# Single replacements in a minibinder against the PhyR sigma2 domain

An exposed phenylalanine with two arginines close by on the same helix marks the site examined here, on the bacterial PhyR sigma2 domain-containing protein. A binder must cover an oily ring there and also satisfy positive charge. The structures and the effects on binding are all computed: they are a prediction model's plausible estimates, and nothing was measured.

Target sequence: MYVTDHRDDLLDAVPNLRRYAFCIVGRQDEGDALVERVLHNILSDGVQLTGSSCSVCLFKAFNTDRSVNTACRNAAKRNSWTVEDGLHGEILSLPVRLRQILILVRTIGFSREATAEIVACPTADIAVCLNGAVDRMLQNARPHQARRRQRQEAVTREPPQNWPEGRVPRYGT

Starting binder sequence: DIEELIKELLSKKRFKEKNFFPYDEIKKLGKVILSEISDEEDFEIFKPRVIESFAKKTKGDKEKIKELKEELNKLKEEKFK

The two are predicted to dock like this:
């Protein structure tokens, strides 16, 4: 019974990790290769998946892996070249930490406390990062909103705002 | 033994035993973002972006796309009652 609980936790964690990897790098084959790599590294380095949650430990090991972090950055670069995958491409354009936290909390379903352990940040930062990720995703819709509002204002003969030309972030959070 | 379980999970049969579909993950991501949009007009502007990404991941499967459109319309109705 006690040993079975650790086994069941790990059996569920690997499928969830494969979904997470797909979301953060954008390709299932790359995500699966990274998961396999991390599992092999755990075996070769001596397994220390101890405590009450093998899932948290496994995701933590995945997120700290150098090849995983490189793949996350490369996914953003590749995405800037192809724009074919609209929504997923916008998610891949998020800073890696915001992308990770958004997916861990909202798609995989980790608690904020577990997510904080996985990404190695204070729990209080999780809500801030979630809001930041959502705000950036909504900002990507703002050029259409801003252009629509600018057309309405142009009908009233007012000068357009500097929104499309500005590089200064408009978010407050 | 956790070490032996990891070796088993790396086996070709067990690694992909519980598969997932990329289009389902795209749908989940899209619904997350749409649920955060407070303006109904902006919801309708963003909704096609979700459908387009989903359609690509299903290679244009018309039945799945129709089901998604119905799901997103239900989400809109629940959100903007």
């Amino acid at each position: 019974m006690y040993v079975t609980d650790h086994r069941d936790d790990l059996l569920d964690a690997v499928p969830n990790l494969r979904r997470y990897a797909f979301c953060i790098v954008g390709r299932q084959d790359e995500g699966d290769a990274l998961v396999e790599r991390v599992l092999h590294n755990i075996l070769s380095d001596g397994v220390q998946l101890t405590g009450s949650s093998c899932s948290v430990c496994l995701f933590k090991a995945f997120n700290t892996d150098r090849s995983v972090n490189t793949a996350c950055r490369n996914a953003a670069k590749r995405n800037s070249w192809t724009v074919e995958d609209g929504l997923h491409g916008e998610i891949l354009s998020l800073p890696v930490r915001l992308r990770q936290i958004l997916i861990l909390v909202r798609t995989i379903g980790f608690s904020r406390e577990a997510t904080a352990e996985i990404v190695a940040c204070p729990t209080a930062d999780i809500a801030v990062c979630l809001n930041g990720a959502v705000d950036r995703m909504l900002q990507n819709a703002r050029p259409h909103q801003a252009r629509r509002r600018q057309r309405q204002e142009a009908v009233t003969r007012e000068p357009p705002q500097n929104w499309p030309e500005g590089r200064v972030p408009r978010y407050g959070t | 033994d956790i070490e032996e379980l990891i070796k088993e999970l790396l086996s070709k049969k067990r690694f992909k035993e519980k598969n997932f579909f990329p289009y389902d993950e795209i749908k989940k991501l899209g619904k997350v973002i749409l649920s955060e949009i407070s303006d109904e007009e902006d919801f309708e502007i963003f909704k096609p972006r979700v459908i387009e990404s989903f359609a690509k991941k299903t290679k244009g499967d018309k039945e799945k796309i129709k089901e998604l459109k119905e799901e997103l319309n239900k989400l809109k109705e629940e959100k903007f009652k």

The phenylalanine is target Phe22, and the arginines are target Arg18 and Arg19. The starting binder, an 81-residue minibinder, placed Phe20 over all three. Its loop residues Phe15 and Lys16 reached target Arg18 and Asp32, and Glu25 on helix 2 paired with target Arg19. Helix 1 lay along target Leu10, Leu11, Leu39 and Leu43, while helix 3 met target Leu87, Glu90 and Ala141. Each round below made one replacement in the best design so far.

## Glu25Asp

Shortening this helix 2 acid by one carbon was predicted to make the binder bind worse, so the starting design remained the best design so far. Glu25 had rested against target Arg19 and Phe22 and formed a salt bridge with Arg19. Asp25 kept the salt bridge but lost the packing, probably because its side chain is shorter. The binder also settled in a shifted position, with small changes along helix 1, so the lost packing may not be the whole cause.

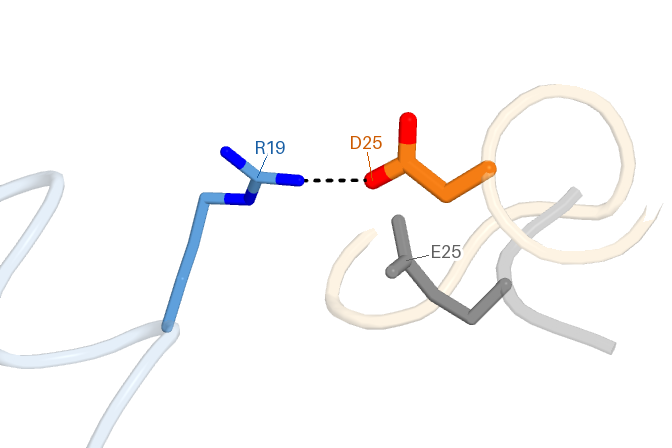
Close-up of Glu25Asp with target Arg19, the old side chain in gray, the new one in orange and the target in blue, with the old binder laid onto the new pose. In every panel, a dashed line is a polar contact in that particular model; the discussion ignores those that don't recur across predictions.

## Phe20Glu

Predicted affinity fell sharply when this loop phenylalanine became an acid, and the starting design was kept. Phe20 had covered target Arg18, Arg19, Phe22 and Gln28; Glu20 held none of them. Nearby, Lys18 lost its salt bridge with target Asp12 and its contact with Pro15, and Asn19 lost a hydrogen bond to Arg18. Phe21 gained contact with target Phe22, which evidently did not compensate. A charged side chain is likely a poor substitute for an oily ring here, even with arginines nearby.

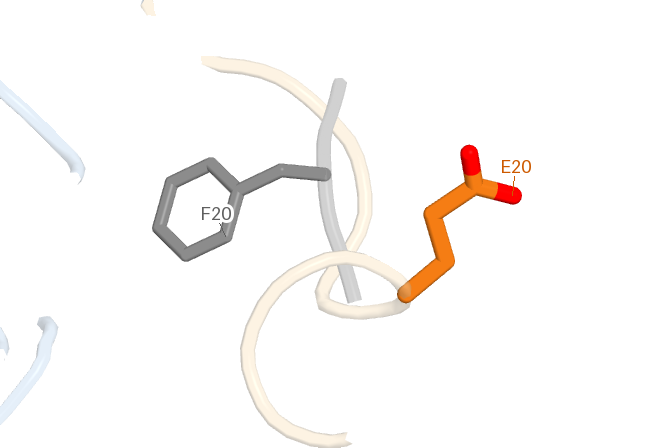
Close-up of Phe20Glu, with the old binder laid onto the new pose and no target residue close enough to be drawn.

## Asp42Asn

Exchanging this helix 3 acid for its neutral amide was predicted to be tolerated, with affinity about unchanged, and the starting design stayed in place. Asp42 had made no lasting contact with the target, whereas Asn42 formed a hydrogen bond to target Arg142. That extra bond brought no predicted gain, and the contacts do not show why.

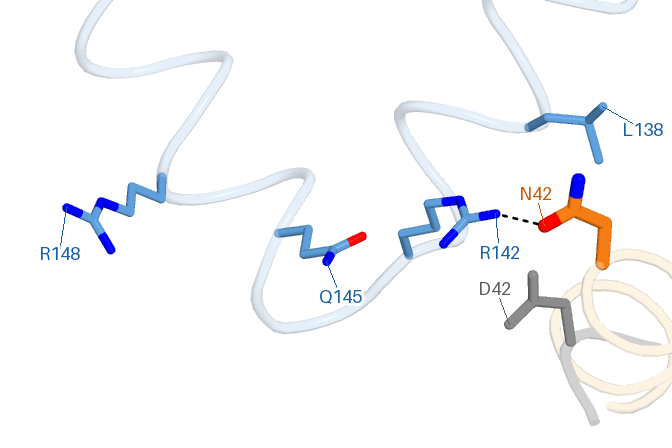
Close-up of Asp42Asn with target Leu138, Arg142, Gln145 and Arg148.

## Glu41Asp

This shorter acid on helix 3 left predicted affinity essentially where it was, and the starting design was retained. Neither Glu41 nor Asp41 held a lasting contact with the target. The charge was also unchanged, so a neutral result is unsurprising.

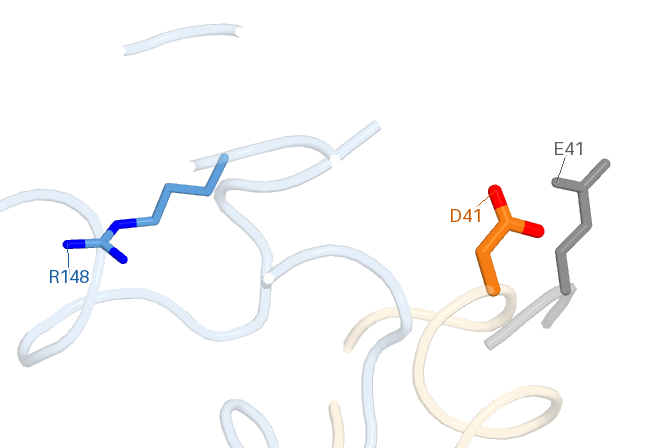
Close-up of Glu41Asp with target Arg148.

## Leu5Met

On helix 1, methionine in place of leucine was predicted to bind about as well, and the starting design was not displaced. Both side chains lay against target Arg7, Leu10 and Leu11. Leu9 also picked up a contact with target Val14. The two residues are similar in size and both are nonpolar, which probably explains the even result.

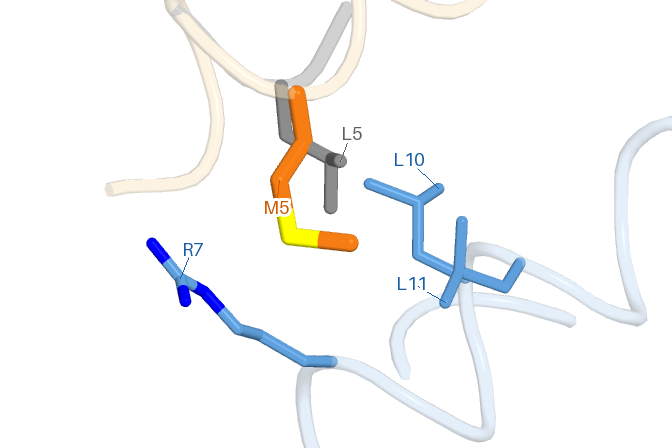
Close-up of Leu5Met with target Arg7, Leu10 and Leu11.

## Ile26Val

Trimming this helix 2 side chain was predicted to be tolerated, with no clear change in affinity, so the starting design carried on. Ile26 had rested on target His88; the smaller Val26 only grazed His88 and Leu87. Elsewhere, the backbone of Phe20 gained a hydrogen bond to target Gln28, Pro22 met Gln28, and Phe46 reached Leu138. These gains may have offset the weaker contact at position 26.

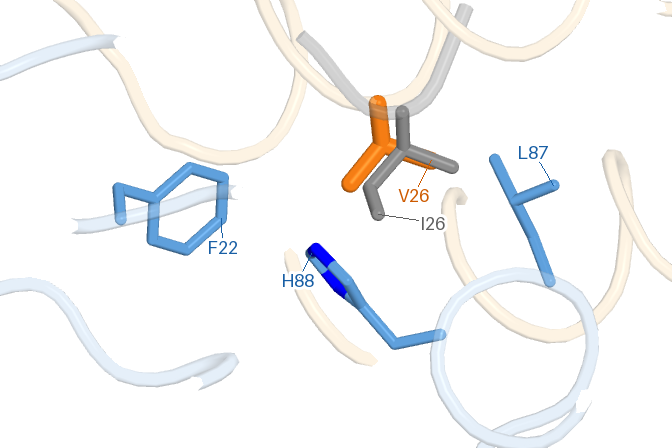
Close-up of Ile26Val with target Phe22, Leu87 and His88.

## Lys16Asp

Reversing the charge at this loop position was predicted to be severely damaging, and the starting design was kept. Lys16 had lain against target Arg18 and formed a salt bridge with target Asp32. Asp16 kept neither contact, and the binder moved to a shifted position with rearranged helix 1 contacts. A negative charge beside the target's own aspartate is likely unfavorable, although the shift makes it hard to assign the whole loss to that.

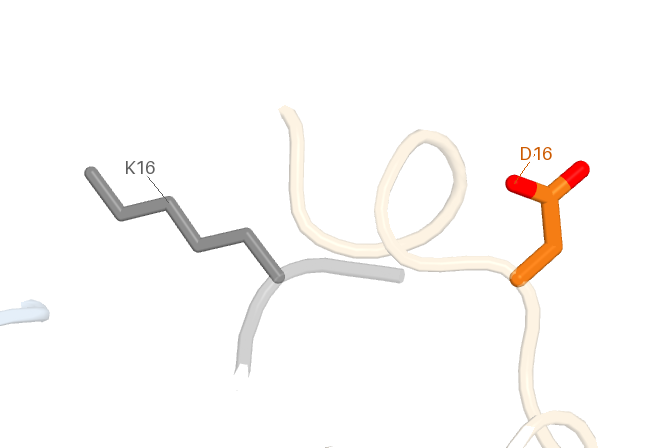
Close-up of Lys16Asp, with the old binder laid onto the new pose and no target residue close enough to be drawn.

## Lys16Pro

Proline at the same position also brought a large drop in predicted affinity, leaving the starting design as the best design so far. The contact with target Arg18 and the salt bridge with Asp32 both disappeared, and the binder shifted again. Along helix 1, some contacts were lost while Ile6 gained target His40 and Leu9 gained Val14. Proline has no charge and a much shorter side chain, so it probably could not do what the lysine did.

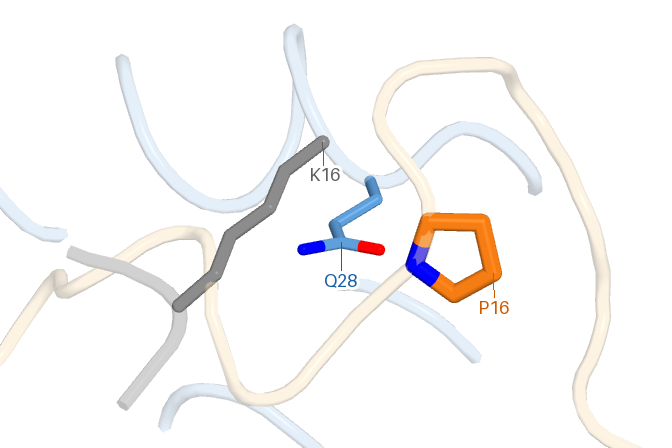
Close-up of Lys16Pro with target Gln28, the old binder laid onto the new pose.

## Leu5Asp

Putting an acid at this helix 1 position was predicted to be tolerated, with affinity about level, and the starting design still stood. Leu5 had touched target Arg7, Leu10 and Leu11; Asp5 kept only Leu10. Leu9 lost Leu11, while Ile6 gained Ile42 and Lys16 gained packing against Asp32. The contacts do not fully explain why so large a change in polarity cost so little.

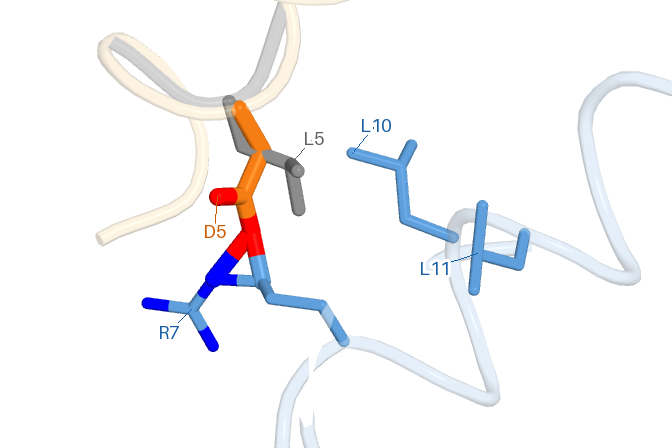
Close-up of Leu5Asp with target Arg7, Leu10 and Leu11.

## Phe20Asn

A small polar amide in place of the loop phenylalanine was predicted to bind far worse, and the starting design was retained. Asn20 held none of the contacts that Phe20 had made with target Arg18, Arg19, Phe22 and Gln28. Lys18 again lost Asp12 and Pro15, and Asn19 lost its hydrogen bond to Arg18. The backbones of Phe15 and Glu17 gained hydrogen bonds to Arg18, and Phe21 moved against it, without rescuing the prediction. The loss of a large nonpolar surface is the likely reason.

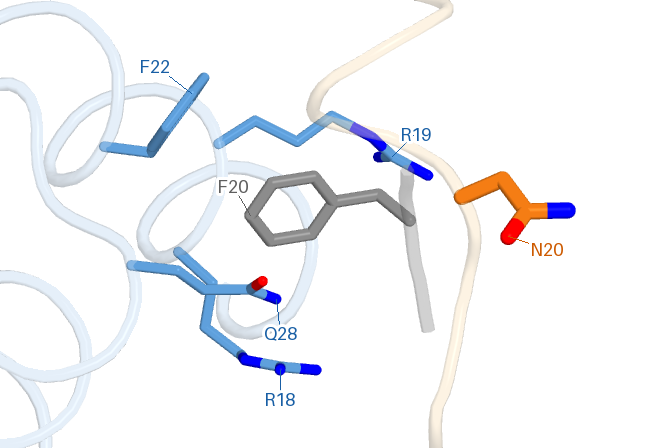
Close-up of Phe20Asn with target Arg18, Arg19, Phe22 and Gln28.

## Leu5Ile

This swap between two oily side chains of equal size left predicted affinity about the same, so the starting design remained. Ile5 held target Arg7 and Leu10 but released Leu11, while Leu9 gained Val14. The preserved size and nonpolar character probably account for the small effect.

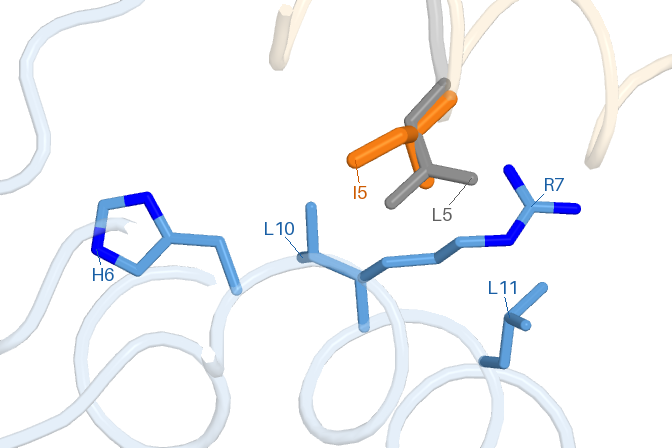
Close-up of Leu5Ile with target His6, Arg7, Leu10 and Leu11.

## Phe20His

Histidine, a smaller and more polar ring, was predicted to be strongly damaging in place of Phe20, and the starting design was kept. His20 only brushed target Arg18, giving up Arg19, Phe22 and Gln28. Phe15 lost Val14, and Lys18 lost both Asp12 and Pro15. Being aromatic was evidently not enough; the histidine was probably too small and too polar to cover this patch.

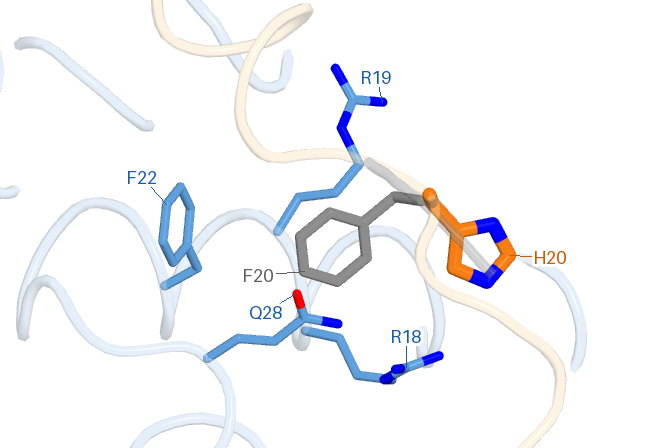
Close-up of Phe20His with target Arg18, Arg19, Phe22 and Gln28.

## Glu25Gly

Removing the side chain at this helix 2 position caused predicted affinity to fall steeply, and the starting design held its place. Glu25 had packed against target Arg19 and Phe22 and paired with Arg19 through a salt bridge; Gly25 merely skimmed Arg19. Leu9 and Lys18 also lost contacts, while Lys28 gained a hydrogen bond to the backbone of target Thr107. Glycine offers neither charge nor bulk, which likely explains much of the loss.

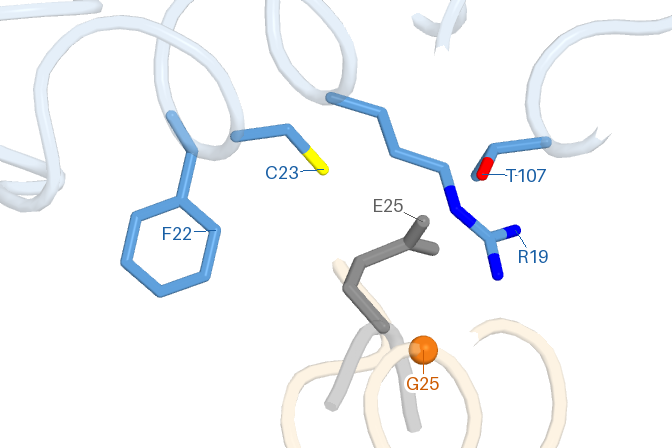
Close-up of Glu25Gly with target Arg19, Phe22, Cys23 and Thr107.

## Phe15Tyr

Adding a hydroxyl group to this loop ring was predicted to be advantageous, and the Phe15Tyr binder became the best design so far. Phe15 had packed against target Val14, Arg18, Asp32, Val35 and Glu36. Tyr15 kept Arg18, Val35 and Glu36, added Leu39, and formed hydrogen bonds to Glu36 and to the backbone of Asp32. The likely benefit is an aromatic ring that also meets polar groups. Some contacts of Leu9 and Asn19 were lost, and Ile2 and Ile6 gained others.

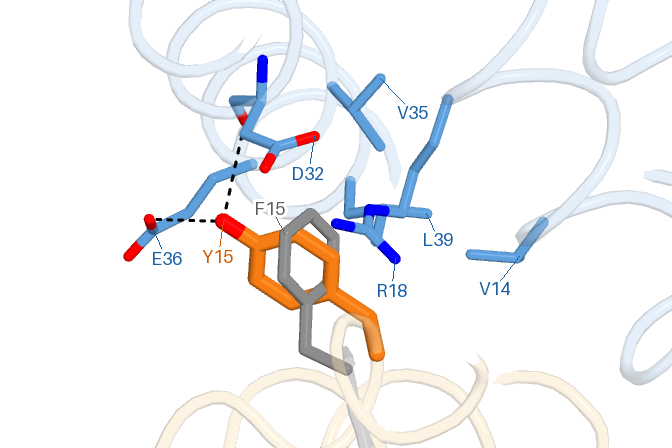
Close-up of Phe15Tyr with target Val14, Arg18, Asp32, Val35, Glu36 and Leu39.

## Phe46Met

With Tyr15 in place, exchanging this helix 3 phenylalanine for methionine raised predicted affinity again, and the double mutant became the best design so far. Phe46 had touched target Leu87, Met137 and Ala141; Met46 kept Met137 and gained Leu138. Pro22 and the backbone of Phe20 gained contacts with Gln28, and Ile26 reached Phe22, while Glu36 and Arg49 each lost one contact. A slimmer, still nonpolar side chain may suit this spot, but the mixed contacts do not settle the reason.

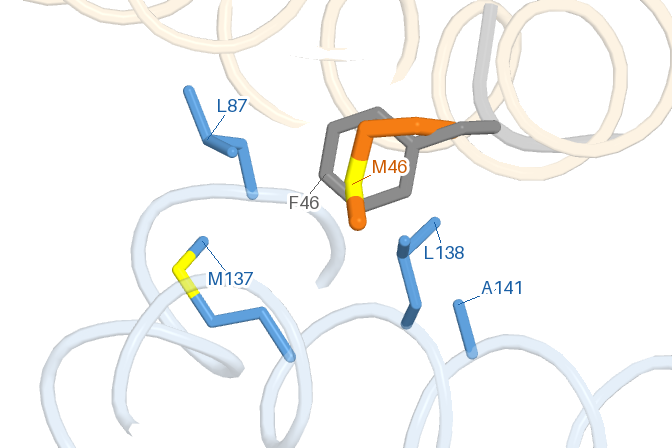
Close-up of Phe46Met with target Leu87, Met137, Leu138 and Ala141.

## Glu8Asp

Shortening this helix 1 acid was predicted to leave binding about the same, and the design with Tyr15 and Met46 was kept. Glu8 had made only a marginal contact with target Arg7, and Asp8 made none that lasted. With so little to lose, a neutral result is reasonable.

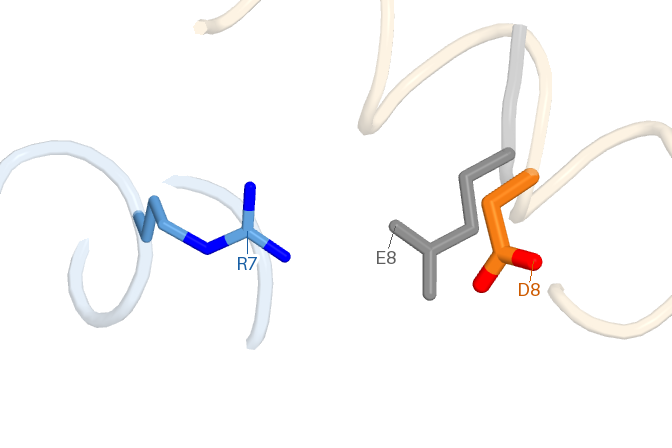
Close-up of Glu8Asp with target Arg7.

## The best design overall

The overall best was the starting design carrying Phe15Tyr + Phe46Met, which was predicted to bind far better than the start.

Best binder sequence: DIEELIKELLSKKRYKEKNFFPYDEIKKLGKVILSEISDEEDFEIMKPRVIESFAKKTKGDKEKIKELKEELNKLKEEKFK

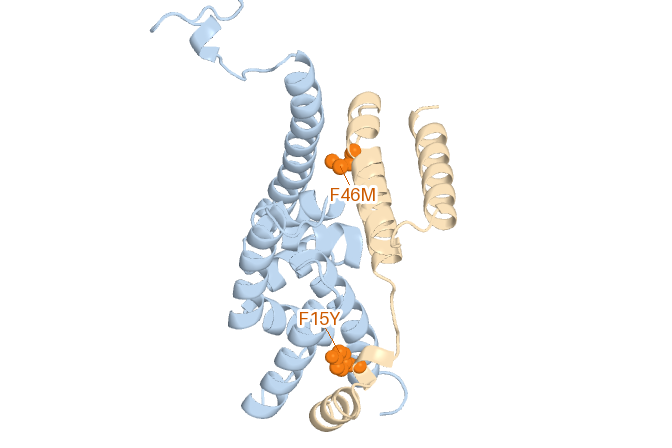
The whole final complex, with the target in pale blue, the binder in pale orange and the side chains that differ from the start as orange spheres.

## What this target wants from a binder

The predictions favor a large, nonpolar aromatic side chain at binder position 20, over target Arg18, Arg19, Phe22 and Gln28. Glutamate, asparagine and histidine all failed badly there in the predictions; other large oily residues were not tried. Position 25 favors glutamate, which combines charge for target Arg19 with enough length to pack against Phe22. Aspartate was predicted to be worse, and glycine far worse.

Position 16 favors lysine over aspartate or proline. Its salt bridge with target Asp32 may not be the whole story, because the best design kept the lysine's contact with Arg18 without that bridge. Position 15 favors tyrosine over phenylalanine, a ring that can also hydrogen bond near Asp32 and Glu36. Position 46 favors methionine over phenylalanine, beside target Met137 and Leu138, though only that one replacement was tested.

Other positions appeared more forgiving. Position 5 tolerated methionine, isoleucine and even aspartate, and the conservative changes at positions 8, 26, 41 and 42 were about neutral. The predictions therefore advise against polar or small residues at position 20, against losing the acid or its length at position 25, and against giving up the lysine at position 16.